The starting design was an 82-residue minibinder that lay with its second and third helices against a bacterial response regulator receiver domain protein.

Target sequence: MNTQSRLEGKRILVVDDEEDVLETLVALLDICRVTTATTFEEAEKLLKSRPFDMTILDIMGVKGYELLDIAKEKGVTAVMLTAHALTVNDTVKSFKKGAAFYVPKEKMANLPVYLEDVFEGIKKGKRFWWRWLDRMGPYYDERFGDEWRDKNKKFLEGLKYRV

Starting design: NEEEGGEQTEEDKEADRQLVRDYKRLLKEILKEGKRRGVDFANNPLYQKFLYALLSFPDKFTKKQRKQYYELLEEARRKILN

Structure prediction before any mutation:
């Protein structure tokens, strides 16, 4: 019987320019081996010099999209996090740049669950970004109305099985 | 220029830091309590509101904001930890 969390012992780099957010994330992920960085330069150095199972990247304060490119180049799974205004465009951009998951700050209480999903997908070789839609779709429906799905139909179809 | 724009006193800065410390301490207590009892607070609305507040703190707090945040902290302590 497998009762062990997929998070236990995972090496996670968390990058956010707000130290209070980093401390909060460390507390939420206390079963993981968390390394923190507050600047782009520090995070870039760590990604290039140390192994990580995952990185959690704030979009704005630390050049998160540039770090996402570095993580992709290094084969490190990246989860994007926003501490400010959520937009569908940033969500789409994140996934197009190879993010494994995108988490709005309003959903941070469930962050460990989302990371479990990501690691499960990695282990089983399944497409874990469709799990993002399953988790976040209703929230986006409520926030942005049903039109966001129609306006982004091509992107959402790509999340499921192709492309 | 009492609520914005003005430079904070050292008393204001220390009050801001103390509020943040109090929130971080309560978060650790809530997470510890959840482990002790085998309860996942992730879907508890008050916990969600508390966590969202901690993740959304402004750079500077007005006195009114500090009061409101302490009211939320005490409600969370009472209802989640009791």
């Amino acid at each position: 019987m497998n009762t062990q969390s997929r998070l236990e012992g995972k090496r996670i780099l968390v990058v956010d320019d707000e130290e209070d957010v980093l401390e909060t994330l460390v507390a939420l992920l206390d079963i993981c081996r968390v390394t923190t960085a507050t600047t782009f330069e520090e995070a870039e150095k760590l990604l290039k010099s140390r192994p990580f199972d995952m990185t959690i990247l704030d979009i704005m304060g630390v050049k998160g999209y540039e770090l996402l490119d570095i993580a992709k180049e290094k084969g490190v799974t990246a989860v994007m996090l926003t501490a400010h205004a959520l937009t569908v465009n940033d969500t789409v951009k994140s996934f197009k740049k190879g993010a494994a998951f995108y988490v709005p700050k309003e959903k941070m209480a469930n962050l460990p669950v989302y990371l479990e999903d990501v690691f499960e997908g990695i282990k089983k070789g399944k497409r874990f970004w469709w799990r993002w839609l399953d988790r976040m779709g209703p929230y986006y429906d409520e926030r942005f109305g049903d039109e966001w799905r129609d306006k982004n139909k091509k992107f959402l179809e790509g999340l499921k099985y192709r492309v | 220029n009492e609520e914005e724009g003005g430079e904070q006193t050292e008393e204001d800065k220390e009050a801001d830091r103390q509020l943040v410390r109090d929130y971080k301490r309560l978060l650790k207590e809530i997470l510890k309590e959840g482990k002790r009892r085998g309860v996942d607070f992730a879907n508890n609305p008050l916990y969600q509101k508390f966590l969202y507040a901690l993740l959304s703190f402004p750079d500077k707090f007005t006195k009114k904001q500090r009061k409101q945040y302490y009211e939320l902290l005490e409600e969370a302590r009472r209802k989640i930890l009791n």

The binder's L27, L31, L51, L54 and L55 covered a largely nonpolar patch formed by the target's helical residues V21, T24, A27 and L28 and loop residues M108 and A109. Along one edge, binder lysines met the target's acidic D20, E23 and D30. All structures and binding outcomes described here were computational estimates, and none was measured.

## Candidate 1: K24Q

In the binder's second helix, K24 formed salt bridges with the target's D20 and E23. Changing it to glutamine ranked better than the start and was carried forward. Q24 lay against E23 and hydrogen-bonded to the target's T24 and the backbone of D20, suggesting that a well-placed amide suited this spot better than a charge.

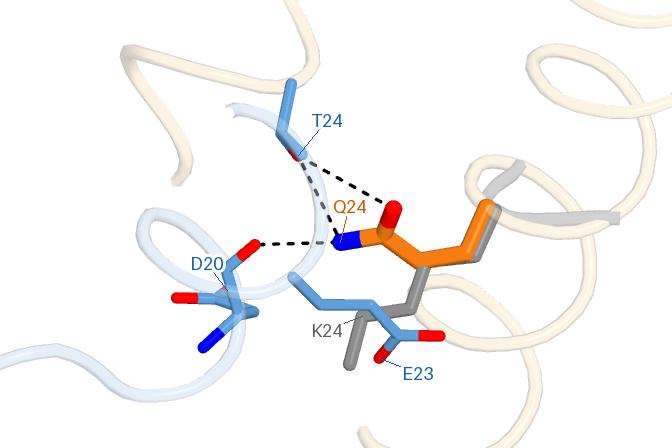
K24Q beside target D20, E23 and T24, with the old side chain gray, the new one orange and target residues blue. These views use one predicted model apiece and draw its polar contacts as dashes; the description keeps to bonds found in a majority of the models.

## Candidate 2: L55A

L55, in the binder's third helix, rested on target V21, T24 and M108, and its backbone hydrogen-bonded to K105. Alanine was predicted to diminish binding sharply relative to the best design so far. No reliable pose emerged, probably because a methyl group could not fill the space that leucine had occupied.

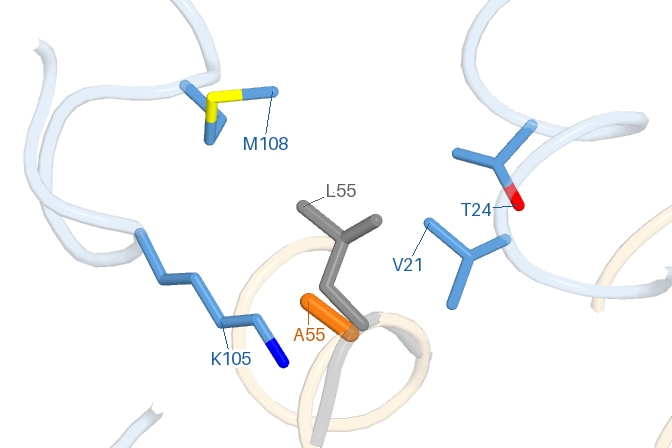
L55A laid onto the earlier pose, with target V21, T24, K105 and M108.

## Candidate 3: R37N

The binder's R37, in the second helix, had no consistent contact with the target. Asparagine there was strongly disfavored by the calculation, and the binder's placement became uncertain. The interface contacts did not explain this result.

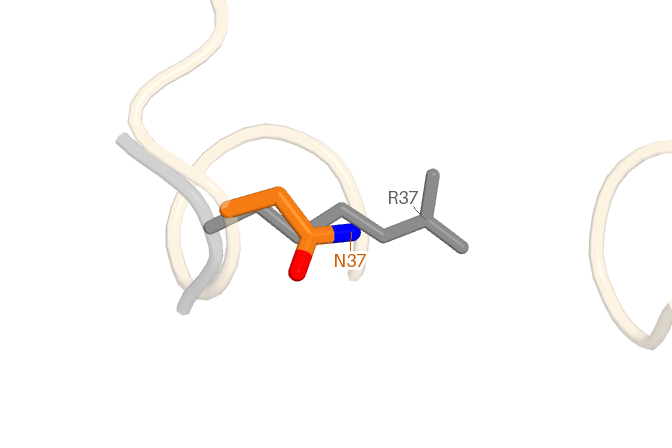
R37N laid onto the earlier pose, with no target residue near enough to draw.

## Candidate 4: L55Q

Glutamine was next placed at binder position 55, where leucine touched target V21, T24 and M108. This candidate ranked far worse and gave no dependable complex. Together with the alanine result, it suggested that the site needed both bulk and nonpolar character.

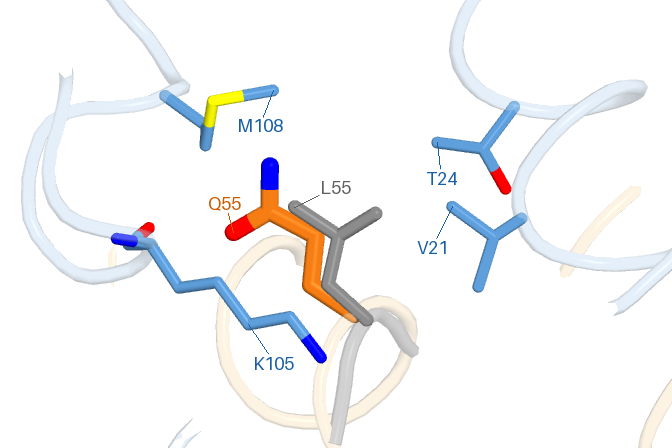
L55Q superimposed on the earlier pose, with target V21, T24, K105 and M108.

## Candidate 5: A42L

A42, in a binder loop, sat against the target's N110. Leucine in its place was expected to reduce affinity greatly. The binding arrangement was left unresolved, perhaps because the larger side chain crowded the target's loop.

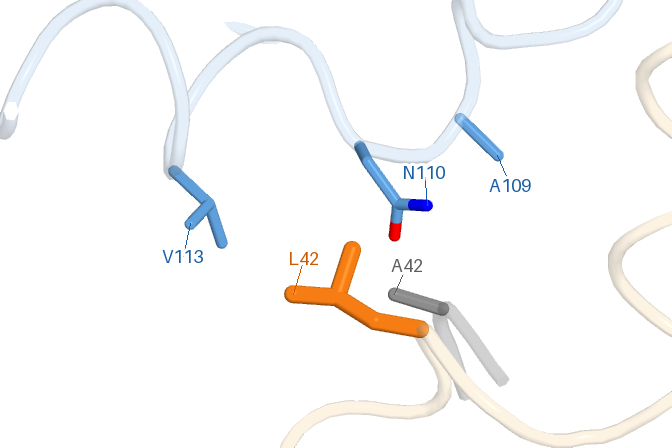
A42L with target A109, N110 and V113.

## Candidate 6: A42S

Serine added only a hydroxyl to the same alanine beside target N110. The calculation heavily disfavored it and yielded no trustworthy pose. Bulk alone thus seemed an incomplete explanation, and the position may have required a residue both small and nonpolar.

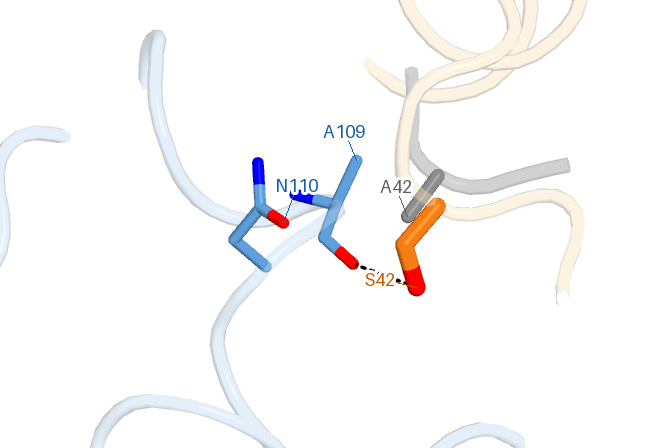
A42S with target A109 and N110.

## Candidate 7: Y52W

From the binder's third helix, Y52 leaned on target K105 and E106 and hydrogen-bonded to H84. Tryptophan was expected to hurt considerably. The binder could no longer be placed reliably, possibly because the wider ring fitted poorly and lacked tyrosine's hydroxyl.

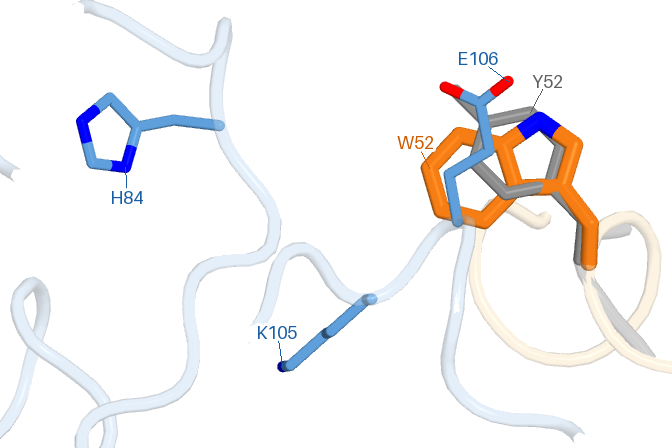
Y52W with target H84, K105 and E106.

## Candidate 8: F57Y

The binder's loop residue F57 made no lasting contact with the target. Changing it to tyrosine ranked worse, although Y57 touched and hydrogen-bonded to target D20. The new bond may not have repaid the cost of stripping water from both partners.

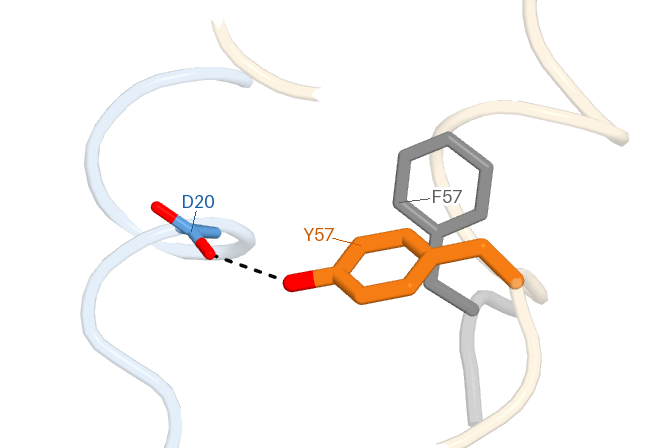
F57Y with target D20.

## Candidate 9: L51M

L51, in the binder's third helix, nestled against target L28, M108 and A109. A large loss of affinity was predicted for methionine, and no clear pose was found. Because both residues are hydrophobic, leucine's branched shape probably mattered.

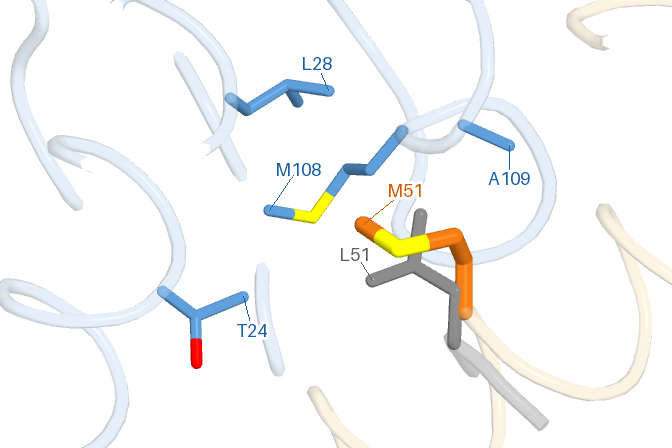
L51M with target T24, L28, M108 and A109.

## Candidate 10: L54Q

One turn along that helix, the binder's L54 pressed against target T24. With glutamine there, the design ranked far worse and its orientation became doubtful. A polar amide was presumably a poor substitute for leucine's nonpolar cover over the threonine.

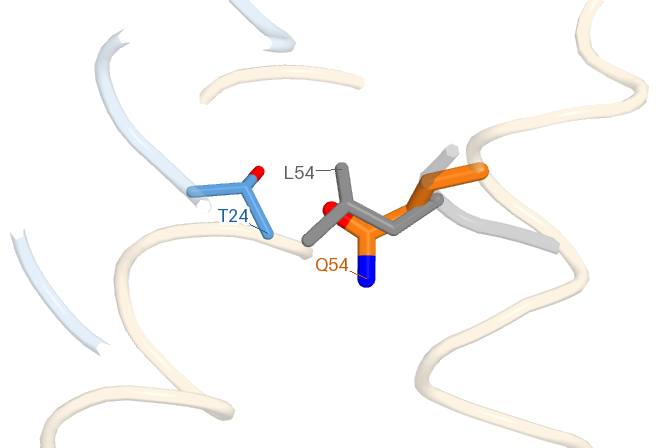
L54Q laid onto the earlier pose, with target T24.

## Candidate 11: Q24W

The binder's Q24 touched target E23 and hydrogen-bonded to T24 and the D20 backbone. Tryptophan was predicted to diminish binding severely. No convincing complex formed, plausibly because the bulky ring could not reproduce the amide's hydrogen bonds.

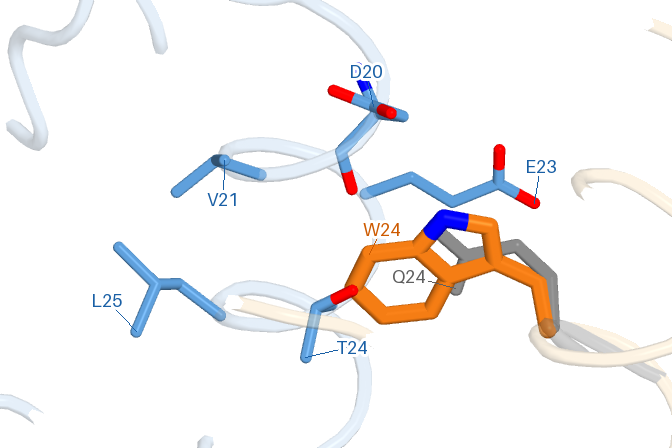
Q24W superimposed on the earlier pose, with target D20, V21, E23, T24 and L25.

## Candidate 12: D59K

D59, in a binder loop, held its negative charge near that of the target's E18. Lysine was expected to help, and it joined K24Q in the best design so far. K59 found no steady partner on the target, so the gain likely reflected relief of charge repulsion.

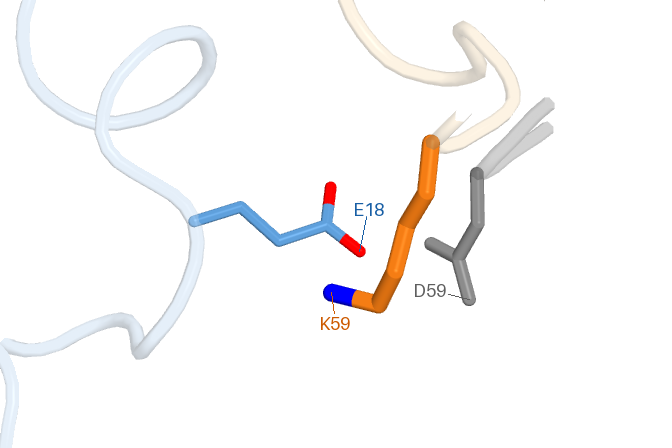
D59K with target E18.

## Candidate 13: V20R

V20, in the binder's second helix, only grazed the target's D20. Arginine was predicted to boost binding substantially and was retained. R20 formed a salt bridge with that aspartate, its long, positive side chain apparently exploiting a charge to which valine offered nothing.

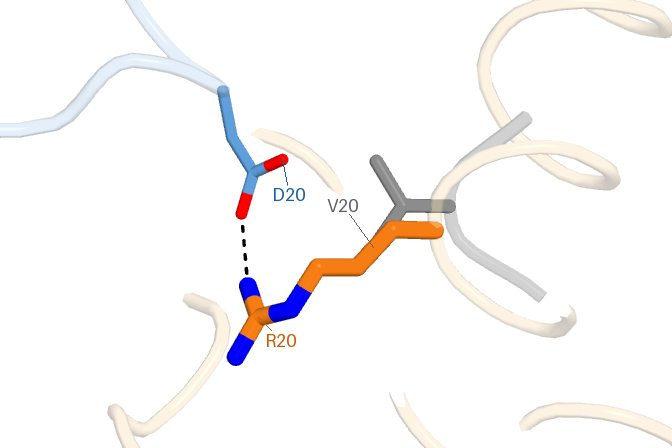
V20R with target D20.

## Candidate 14: L54S

Serine replaced the binder's L54, which still lay on target T24. The calculation disfavored the change. S54 hydrogen-bonded to T24 and binder F57 settled against target D20, but binder Q24 lost its bond to the D20 backbone and binder K28 its salt bridge with target E23. As with glutamine, a polar residue seemed unable to replace leucine's packing.

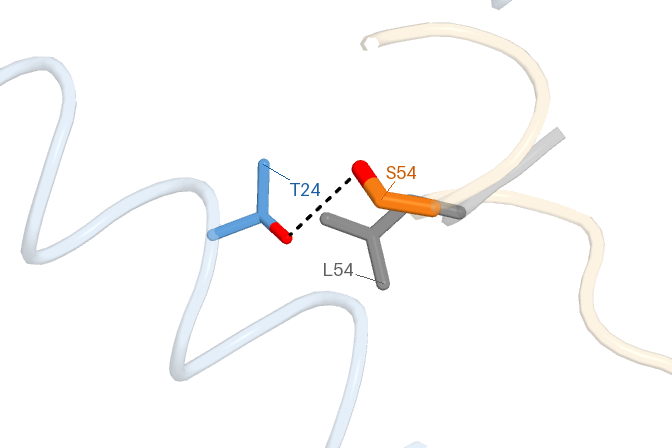
L54S with target T24.

## Candidate 15: F57I

In the best design so far, the binder's F57 brushed target E18 and D20. Isoleucine ranked far worse, with no well-defined pose. Such light contacts did not account for the loss, though the phenyl ring may have supported the binder's own loop.

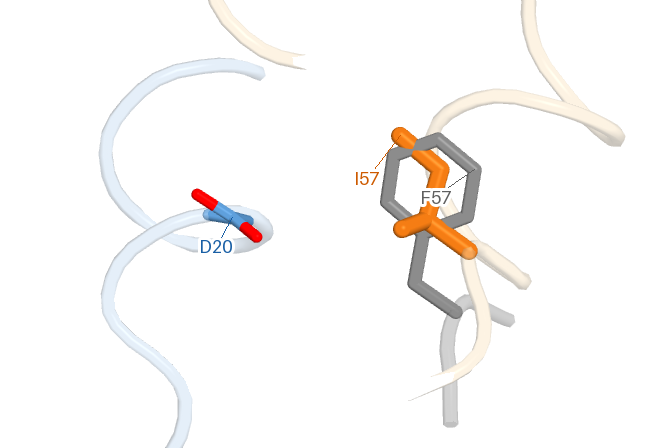
F57I with target D20.

## Candidate 16: L27N

L27, in the binder's second helix, rested on target T24. Asparagine was expected to leave affinity about the same and was not carried forward. N27 only skimmed target T24 and A27, but new contacts of binder A42 with target A109 and binder L51 with target T24 may have compensated.

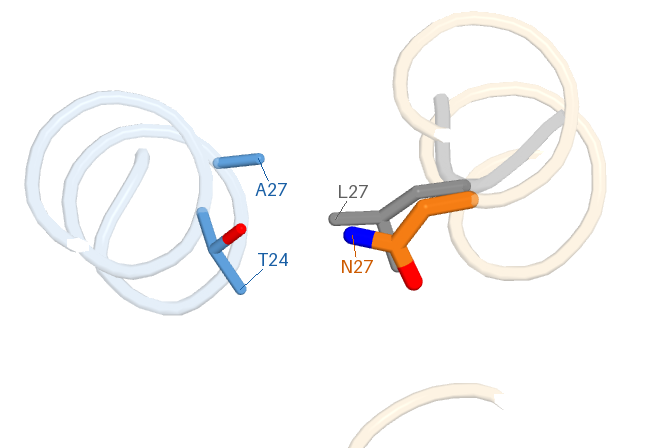
L27N with target T24 and A27.

## Candidate 17: L51S

The binder's L51, now touching target M108 and A109, was changed to serine. This was expected to hurt greatly. S51 scarcely reached A109, so the short polar side chain probably left the hydrophobic patch uncovered.

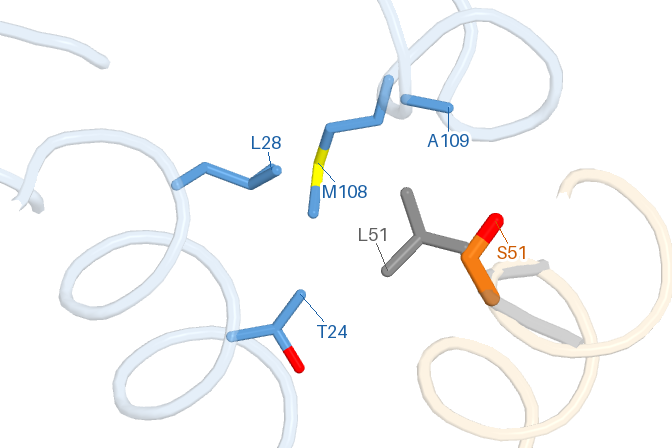
L51S with target T24, L28, M108 and A109.

## The final design and the target's preferences

The best design overall was candidate 13, which combined K24Q, D59K and V20R. It ranked far better than the start, and its interface was predicted with confidence.

Final design: NEEEGGEQTEEDKEADRQLRRDYQRLLKEILKEGKRRGVDFANNPLYQKFLYALLSFPKKFTKKQRKQYYELLEEARRKILN

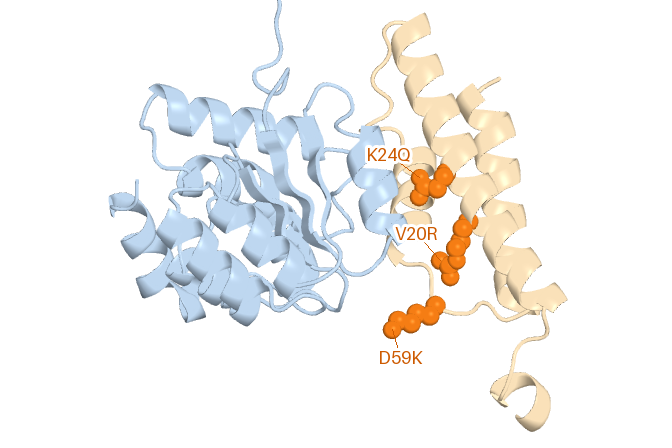
The final complex, with the target pale blue, the binder pale orange and side chains that differ from the start as orange spheres.

The predictions favored a nonpolar center of binder leucines 51, 54 and 55 over target V21, T24, M108 and A109. Around it, they preferred the binder's small A42 and aromatic Y52 to the alternatives tried, and also R37 and F57, for reasons the contacts left unclear. Position 27 tolerated asparagine. Binder K28, L31, K35 and Y47 also met the target, but their importance was not tested.

Along the target's acidic edge, the predictions favored an arginine at binder position 20 to pair with target D20, a hydrogen-bonding glutamine at 24, and lysine over aspartate at 59, near target E18. They argued against shrinking the central leucines or making them polar, against methionine at 51, and against tryptophan at 24 or 52. A new hydrogen bond at 54 or 57 was not enough to justify replacing the nonpolar side chain already there.